Shaping a nanobody against the heme-degrading monooxygenase HmoA

A helical surface dotted with glycines poses an awkward chemical problem, because in places it offers a binder little more than backbone. At this site on the heme-degrading monooxygenase HmoA from Allocatelliglobosispora scoriae, glycines lay among nonpolar valines and leucines, with glutamine, histidine, glutamate and arginine nearby. A binder had to accommodate oily, polar and charged groups within one footprint.

The target sequence was: MAIFDIVPGQEDDFAAAYEQGHHVLASTPGCHGVRMTRGIETPTRFILIVEWDSVQAHTQNFRESERFGVWRGLIGPYFATPPLMEHFIDVTAGAPVEEASLGH

The starting nanobody was: QVQLQESGGGLVQAGGSLRLSCAASGSTSSIFARGWYRQAPGKEREFVAGILSSGFTPYADSVKGRFTISRDNDTVYLQMNSLKPEDTAVYYCAALVLSPRNTREGDFYWGQGTQVTVSS

This is the structural model for those sequences.
Amino acid sequence: MAIFDIVPGQEDDFAAAYEQGHHVLASTPGCHGVRMTRGIETPTRFILIVEWDSVQAHTQNFRESERFGVWRGLIGPYFATPPLMEHFIDVTAGAPVEEASLGH
Amino acid sequence: QVQLQESGGGLVQAGGSLRLSCAASGSTSSIFARGWYRQAPGKEREFVAGILSSGFTPYADSVKGRFTISRDNDTVYLQMNSLKPEDTAVYYCAALVLSPRNTREGDFYWGQGTQVTVSS
């Protein structure tokens, strides 16, 4: 899961950039789905939810790969602040444990 | 499947310009993105510029405003202006090719690299 806070007034441009280039992320080995969402109460905030085989699939196959440069160049110009990124598991799925601290 | 051939590298003085070319051949219809990466001695390969099939052109922060990527048919160009010594590297053309059956599958293809040297 990633949280993007976007420069005010650039939200539509960010969404368009994502829509045109999300296959850079979605075509990564070990990725099983991507979903970008936009805040209703805070329209400058977006949450990206990505389903991975493992944390290592995300880090090794995407963040440490040439794909990440294209991705960062595509969406990075719109960031007001550095993105927050954390990993989660489904409470019922029994996936490998990654400690996460969201909220309290 | 996809073969990439770079040209246009060389030696140039700081402040100068070069234009790199990358010709693609083979099964080019499945290319989703093309671009340029560079690797300086002792450093990791880094993204420089890309062009998506949609026409979007992502740039690394370090080259934005100085470098321009463009496409003409199966050839991608990198116009490099206001060159600096820190731009010295081997420049690689790359293509991200998606599976025609499943756009969640894709791989990178690489050219051989062309040397760019910027003297102070």

All structures and changes in binding described here came from computation, and none from experiment. Residues are numbered sequentially along each chain, not by an antibody scheme. Each trial mutated the best design so far, called the template, and was compared with it.

At the start, the nanobody used all its binding loops. CDR1 lay against target Gly21, His23 and Val24, CDR2 reached from target Gln20 to Leu74, and CDR3 met the target around His23 and Arg67. The nanobody's framework added contacts with target Glu66, Gly69 and Val70.

Trial 1 combined L52A in CDR2 with F108E in CDR3, and computed binding went down sharply. Binder Leu52 had rested on target Leu74, and binder Phe108 on target Glu66 and Arg67. The variant could not be placed reliably. Both mutations removed nonpolar surface, and one brought a negative charge toward Glu66, but their effects could not be separated here.

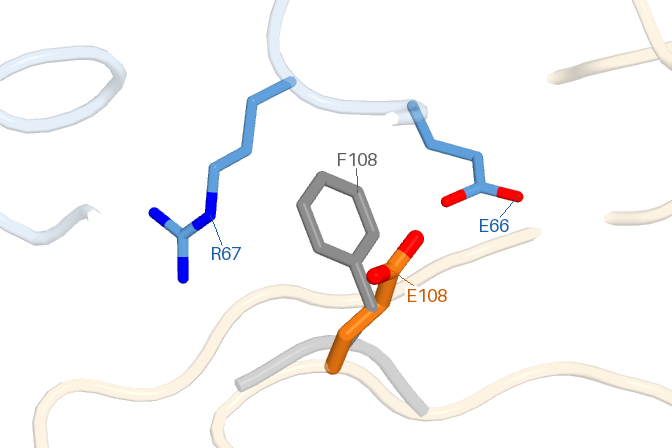
F108E is shown with the variant laid onto the template's pose, the old side chain in gray, the new one in orange, and target Glu66 and Arg67 in blue. In every panel, a dashed line is a polar contact in that particular model; the text goes by what most predictions agree on, which may be fewer bonds.

Trial 2, L96Y in CDR3, scored far below the template. The leucine had made a nonpolar contact with target Val24, whereas the tyrosine variant had no dependable binding geometry. A long, rigid ring may have been hard to fit into the leucine's space.

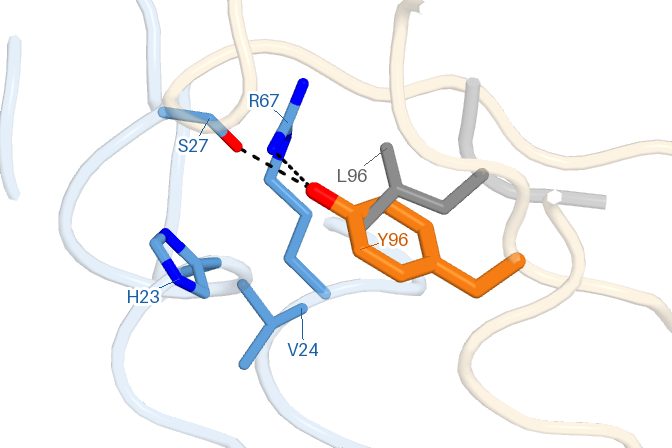
L96Y is shown with target His23, Val24, Ser27 and Arg67.

Trial 3 made L96Q, which was predicted to destabilize the complex greatly. Again the binding arrangement was uncertain. Glutamine is much nearer leucine in size, so bulk alone was an unlikely explanation for both results. Together they suggested that the spot beside target Val24 suited a side chain both moderate in size and nonpolar.

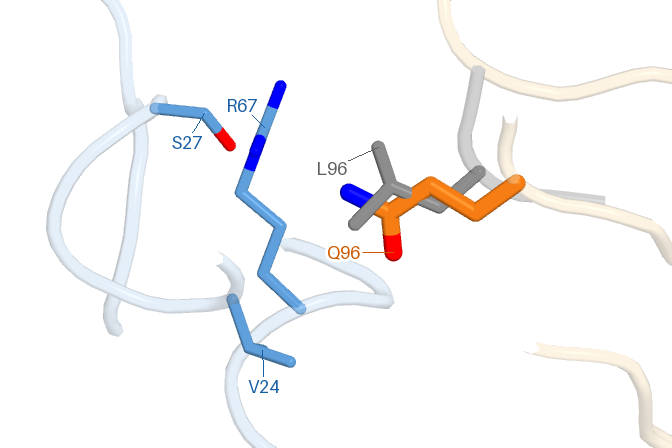
L96Q is shown beside target Val24, Ser27 and Arg67.

In trial 4, F108E alone sent computed binding far down. The ring that had lain against target Glu66 and Arg67 was gone, and no trustworthy pose emerged. Glutamate could in principle pair with the arginine, but lost packing and repulsion from Glu66 probably mattered more. This mutation was enough to produce a loss like that of trial 1, leaving the effect of L52A unknown.

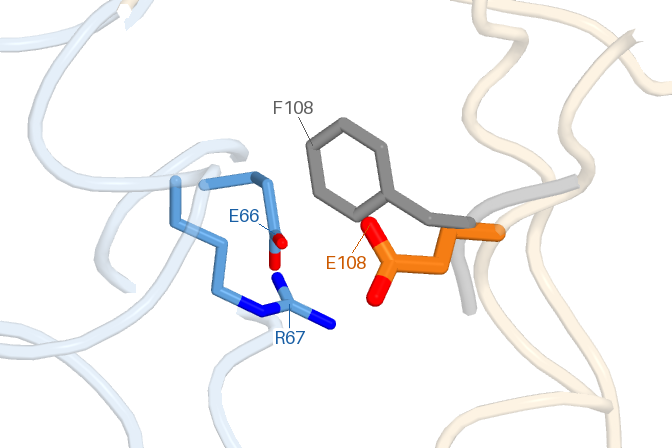
F108E is overlaid on the template's pose near target Glu66 and Arg67.

Trial 5 introduced F32Y in CDR1 and scored above the template. Tyrosine kept the phenylalanine's packing against target Gly21, His23 and Val24, and added hydrogen bonding to the backbone of target Gln20, Gly21 and His23. Glycine leaves the main chain accessible, which likely let the new hydroxyl find partners while the ring stayed seated. Binder Ser54 lost its hydrogen bond to target Gln20 in the exchange. This variant became the template.

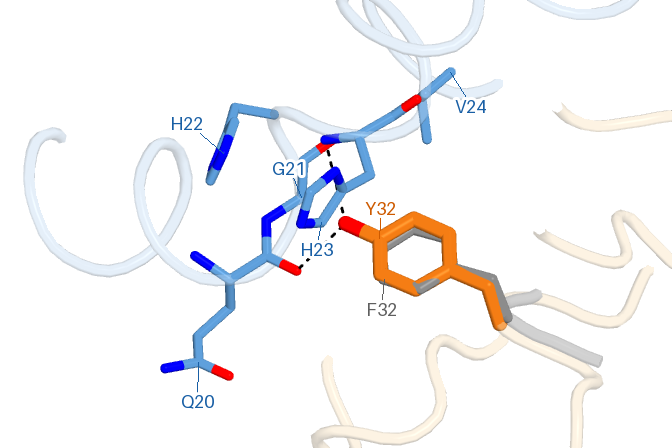
F32Y is shown against the target stretch from Gln20 to Val24.

Trial 6 paired Y59H in CDR2 with L98R in CDR3, and computed binding dropped steeply. Binder Tyr59 had only grazed target Gly73, while binder Leu98 had leaned on target His23. Putting a charge at that packing contact was a plausible cause, but with simultaneous mutations and no reliable placement, neither could be singled out.

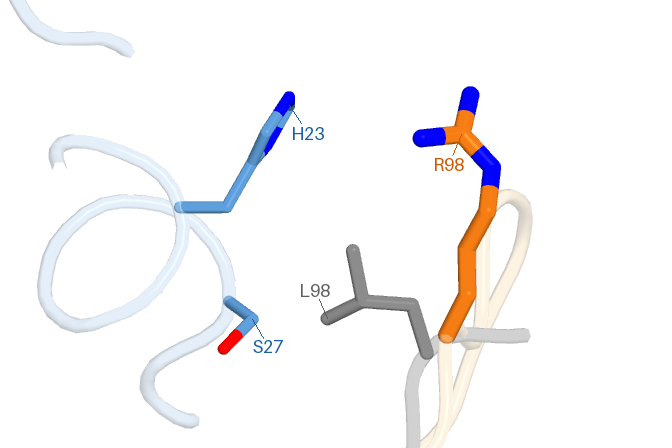
L98R is overlaid on the template's pose near target His23 and Ser27.

Trial 7, P58Q in CDR2, was predicted to be strongly destabilizing. The proline had fitted against target Gly73 and Leu74, and the variant's position on the target was unresolved. A flexible, polar amide was presumably a poor substitute for a compact hydrocarbon ring on this nonpolar patch.

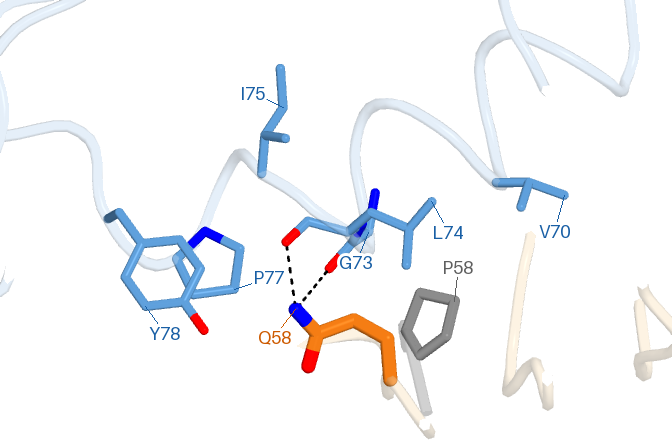
P58Q is shown with target residues including Val70, Gly73, Leu74 and Pro77.

With Y32Q in trial 8, computed binding fell a long way. Glutamine still touched target His23, but lost the tyrosine's backbone hydrogen bonds and its contact with target Gly21 and Val24. Binder Thr103 also left His23, although binder Ser54 regained its bond to target Gln20. The ability to hydrogen-bond was apparently insufficient without a ring to cover the surface and position the polar group.

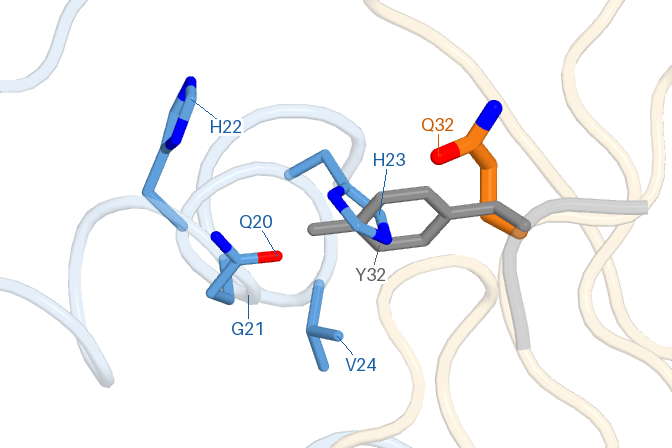
Y32Q is shown with target Gln20, Gly21, His22, His23 and Val24.

Trial 9 brought together A33L in CDR1 and E105I in CDR3, and the pair was predicted to stabilize the complex. Binder Ala33 had made no persistent contact, whereas leucine reached target Val70. Binder position 105 only brushed target Ser27, before and after. Target Gln20 also gained packing from binder Leu52 and a hydrogen bond from binder Ser54. Covering the valine offered the most visible explanation, though removing the glutamate's charge could have contributed. Both mutations were carried into the template.

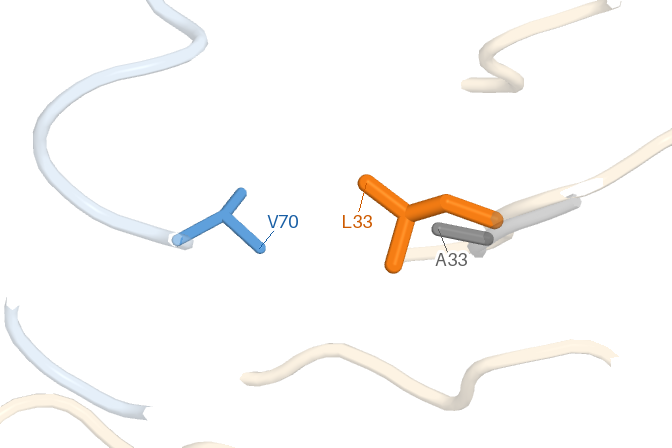
A33L is shown beside target Val70.

Trial 10 made L33K and scored far below this new template. The leucine's partner had been target Val70, and the lysine variant gave no credible pose. A valine side chain cannot compensate an ammonium group for losing its surrounding water, which may explain the fall.

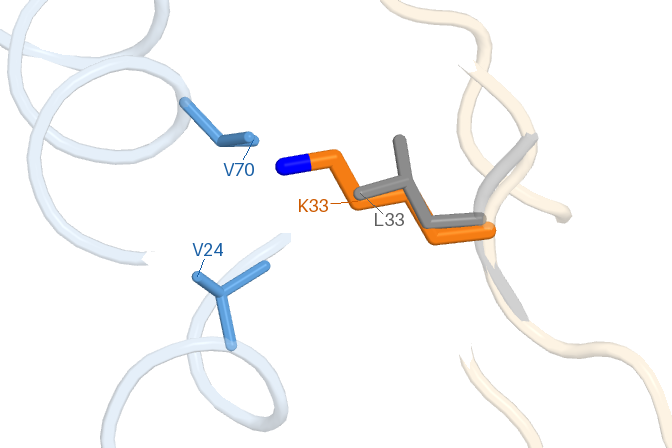
L33K is overlaid on the template's pose with target Val24 and Val70.

Trial 11 combined S54M and P58L in CDR2, leaving computed binding about unchanged. Methionine gave up the serine's hydrogen bond and scarcely met target Gln20. Leucine kept the proline's contacts with target Gly73 and Leu74 and extended to Val70. Elsewhere, binder Tyr32 gained a bond to the backbone of target His22 but left Val24, and binder Leu52 reached target Gly21. Binder Phe56 and Phe108 lost touch with target Ala16 and Glu66, respectively. Gains and losses may have cancelled, and the template was retained.

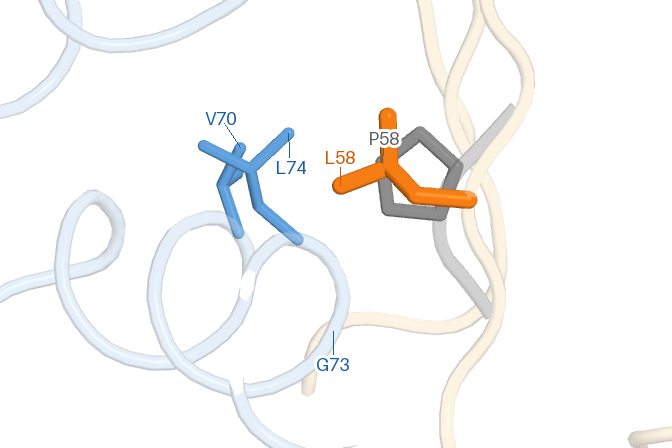
P58L is shown against target Val70, Gly73 and Leu74.

In trial 12, Y32K in CDR1 and T103R in CDR3 were predicted to destabilize the complex severely. Of the tyrosine's interactions, lysine preserved only packing against target His23. Arginine lost the threonine's contact with that histidine and found no steady partner. Binder Leu52, Leu98 and Arg104 also lost interactions with target Gln20, His23 and His32, respectively, while binder Gly106 gained a backbone hydrogen bond with target Ser27. The region around His23 seemed to have loosened, although neither mutation was tested alone.

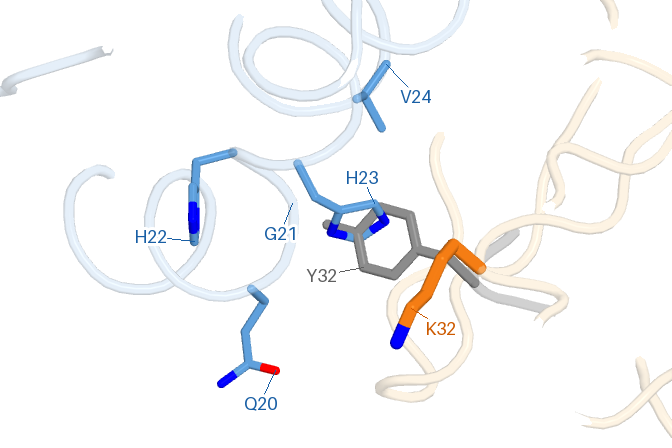
Y32K is shown along target residues Gln20 to Val24.

Trial 13, L33R, drove computed binding far down. Where leucine had met target Val70, the arginine's contacts could not be assigned with confidence. The resemblance to the lysine result supported the inference that a long, positively charged side chain did not suit this nonpolar spot.

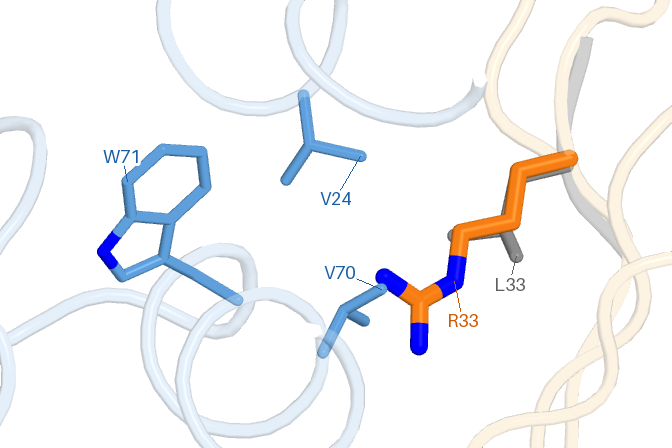
L33R is overlaid on the template's pose with target Val24, Val70 and Trp71.

Trial 14, L33F, scored about level with the template. Phenylalanine lay against target Val70 as leucine had. Read alongside the lysine and arginine variants, this suggested that nonpolar character mattered more here than exact shape. The template kept its leucine.

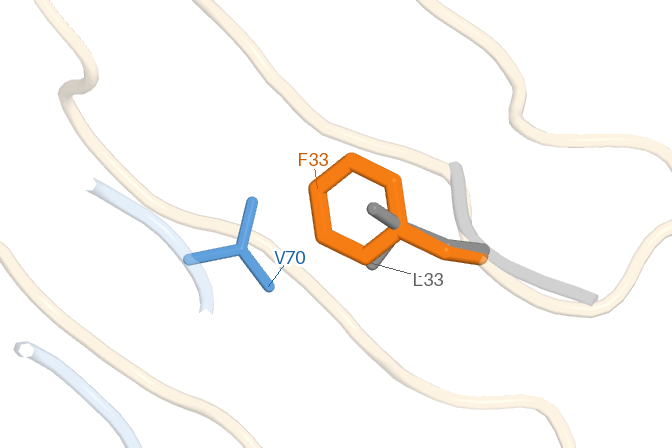
L33F is shown next to target Val70.

Trial 15 placed L52P in CDR2, and computed binding went down markedly. Leucine had bridged target Gln20 and Leu74, but proline held no lasting contact. Binder Ser54 also lost its hydrogen bond and packing with Gln20, which instead bonded to the backbone of binder Phe56. Proline restricts the main chain and lacks an amide hydrogen, so it may have reshaped the loop as well as shortening the side chain.

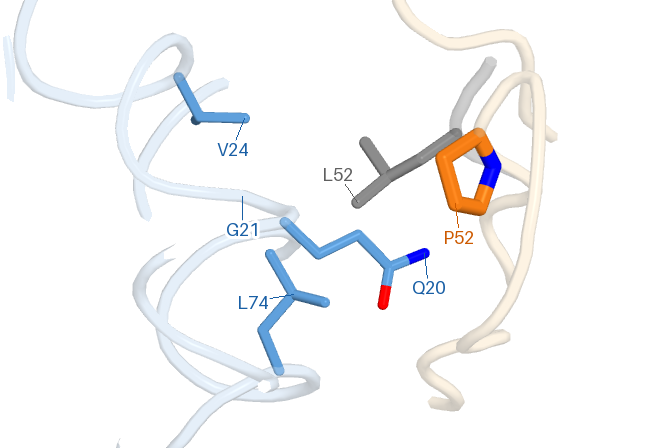
L52P is shown with target Gln20, Gly21, Val24 and Leu74.

Trial 16 joined L33A with P58Q and scored far below the template. Returning binder position 33 to alanine removed its contact with target Val70, and binder Ser54 stopped packing against target Gln20. Glutamine still lay on target Gly73 and Leu74, as proline had, but a contact need not be favorable. Because P58Q alone had caused a large loss in trial 7, this result did not establish how much Leu33 contributed.

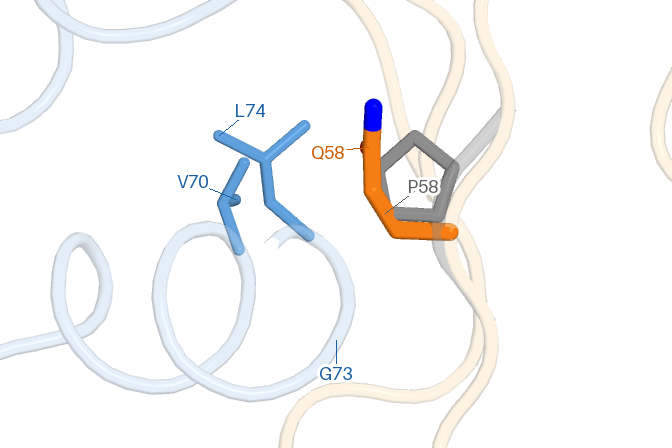
P58Q is shown near target Val70, Gly73 and Leu74.

In trial 17, F56L in CDR2 sent computed binding up. Leucine maintained the phenylalanine's contacts with target Ala17, Gln20 and Leu74 and dropped the one with Ala16. The contacts alone did not explain the gain, though a smaller side chain may have settled more easily against the helices. The mutation was kept in the template.

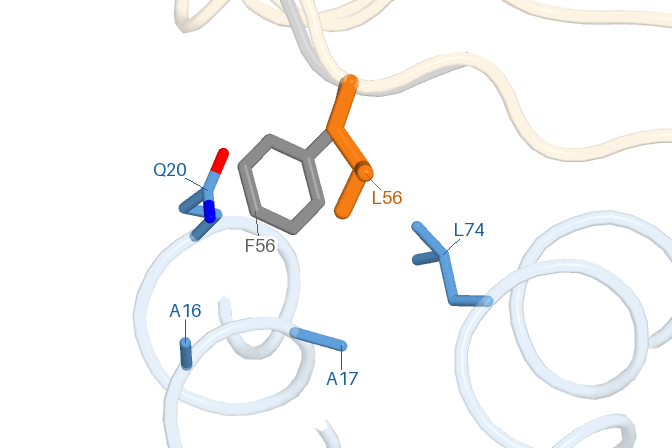
F56L is shown with target Ala16, Ala17, Gln20 and Leu74.

Trial 18 combined G106K and F108E in CDR3 and was predicted to destabilize the complex. The glycine's backbone hydrogen bond to target Arg67 disappeared, and lysine made no consistent contact. Binder Glu108 replaced the phenylalanine's packing against Arg67 with a salt bridge, but sat close to the negative charge of target Glu66. Binder Asp107 also paired with Arg67, while binder Thr103 left target His23. The new salt bridges apparently did not repay the repulsion and lost contacts, and the template stood.

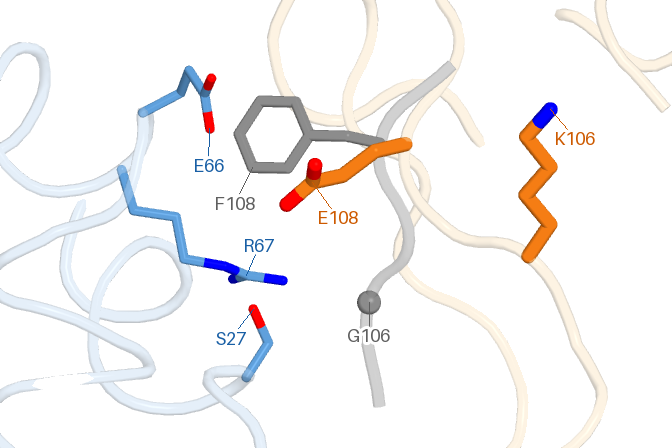
G106K and F108E are shown with target Ser27, Glu66 and Arg67.

The best design overall came from trial 17. It carried F32Y, A33L, F56L and E105I, and its computed binding was far above that of the starting nanobody, with a confidently predicted interface.

Its sequence was: QVQLQESGGGLVQAGGSLRLSCAASGSTSSIYLRGWYRQAPGKEREFVAGILSSGLTPYADSVKGRFTISRDNDTVYLQMNSLKPEDTAVYYCAALVLSPRNTRIGDFYWGQGTQVTVSS

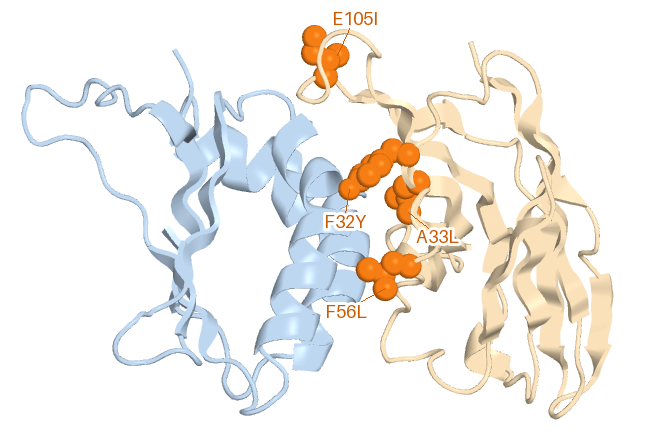
The whole final complex is shown with the target in pale blue, the binder in pale orange, and side chains that differ from the start as orange spheres.

For this target, the predictions favored nonpolar packing with carefully placed hydrogen bonds. Binder position 32 was best served by tyrosine, whose ring covered target Gly21, His23 and Val24 while it bonded to the nearby backbone. Binder position 33 suited leucine or phenylalanine against target Val70. Around target Leu74, the preferred binder residues were Leu52, Leu56 and Pro58, with leucine tolerated at 58 in the company of S54M. In CDR3, the predictions favored keeping Phe108 against target Arg67 and retaining Leu96, even though the latter was not among the final design's main contacts.

The modelled interface also drew on hydrogen bonds from binder Ser54, Arg104 and Gly106, and on binder Leu98 and Thr103 against target His23. From the framework, Tyr37 and Trp110 met target Glu66, and Phe47 covered target Gly69 and Val70. None of these was tested alone. The predictions argued against positive charge at binder position 33, glutamate at 108, glutamine at 32, 58 or 96, tyrosine at 96, and proline at 52.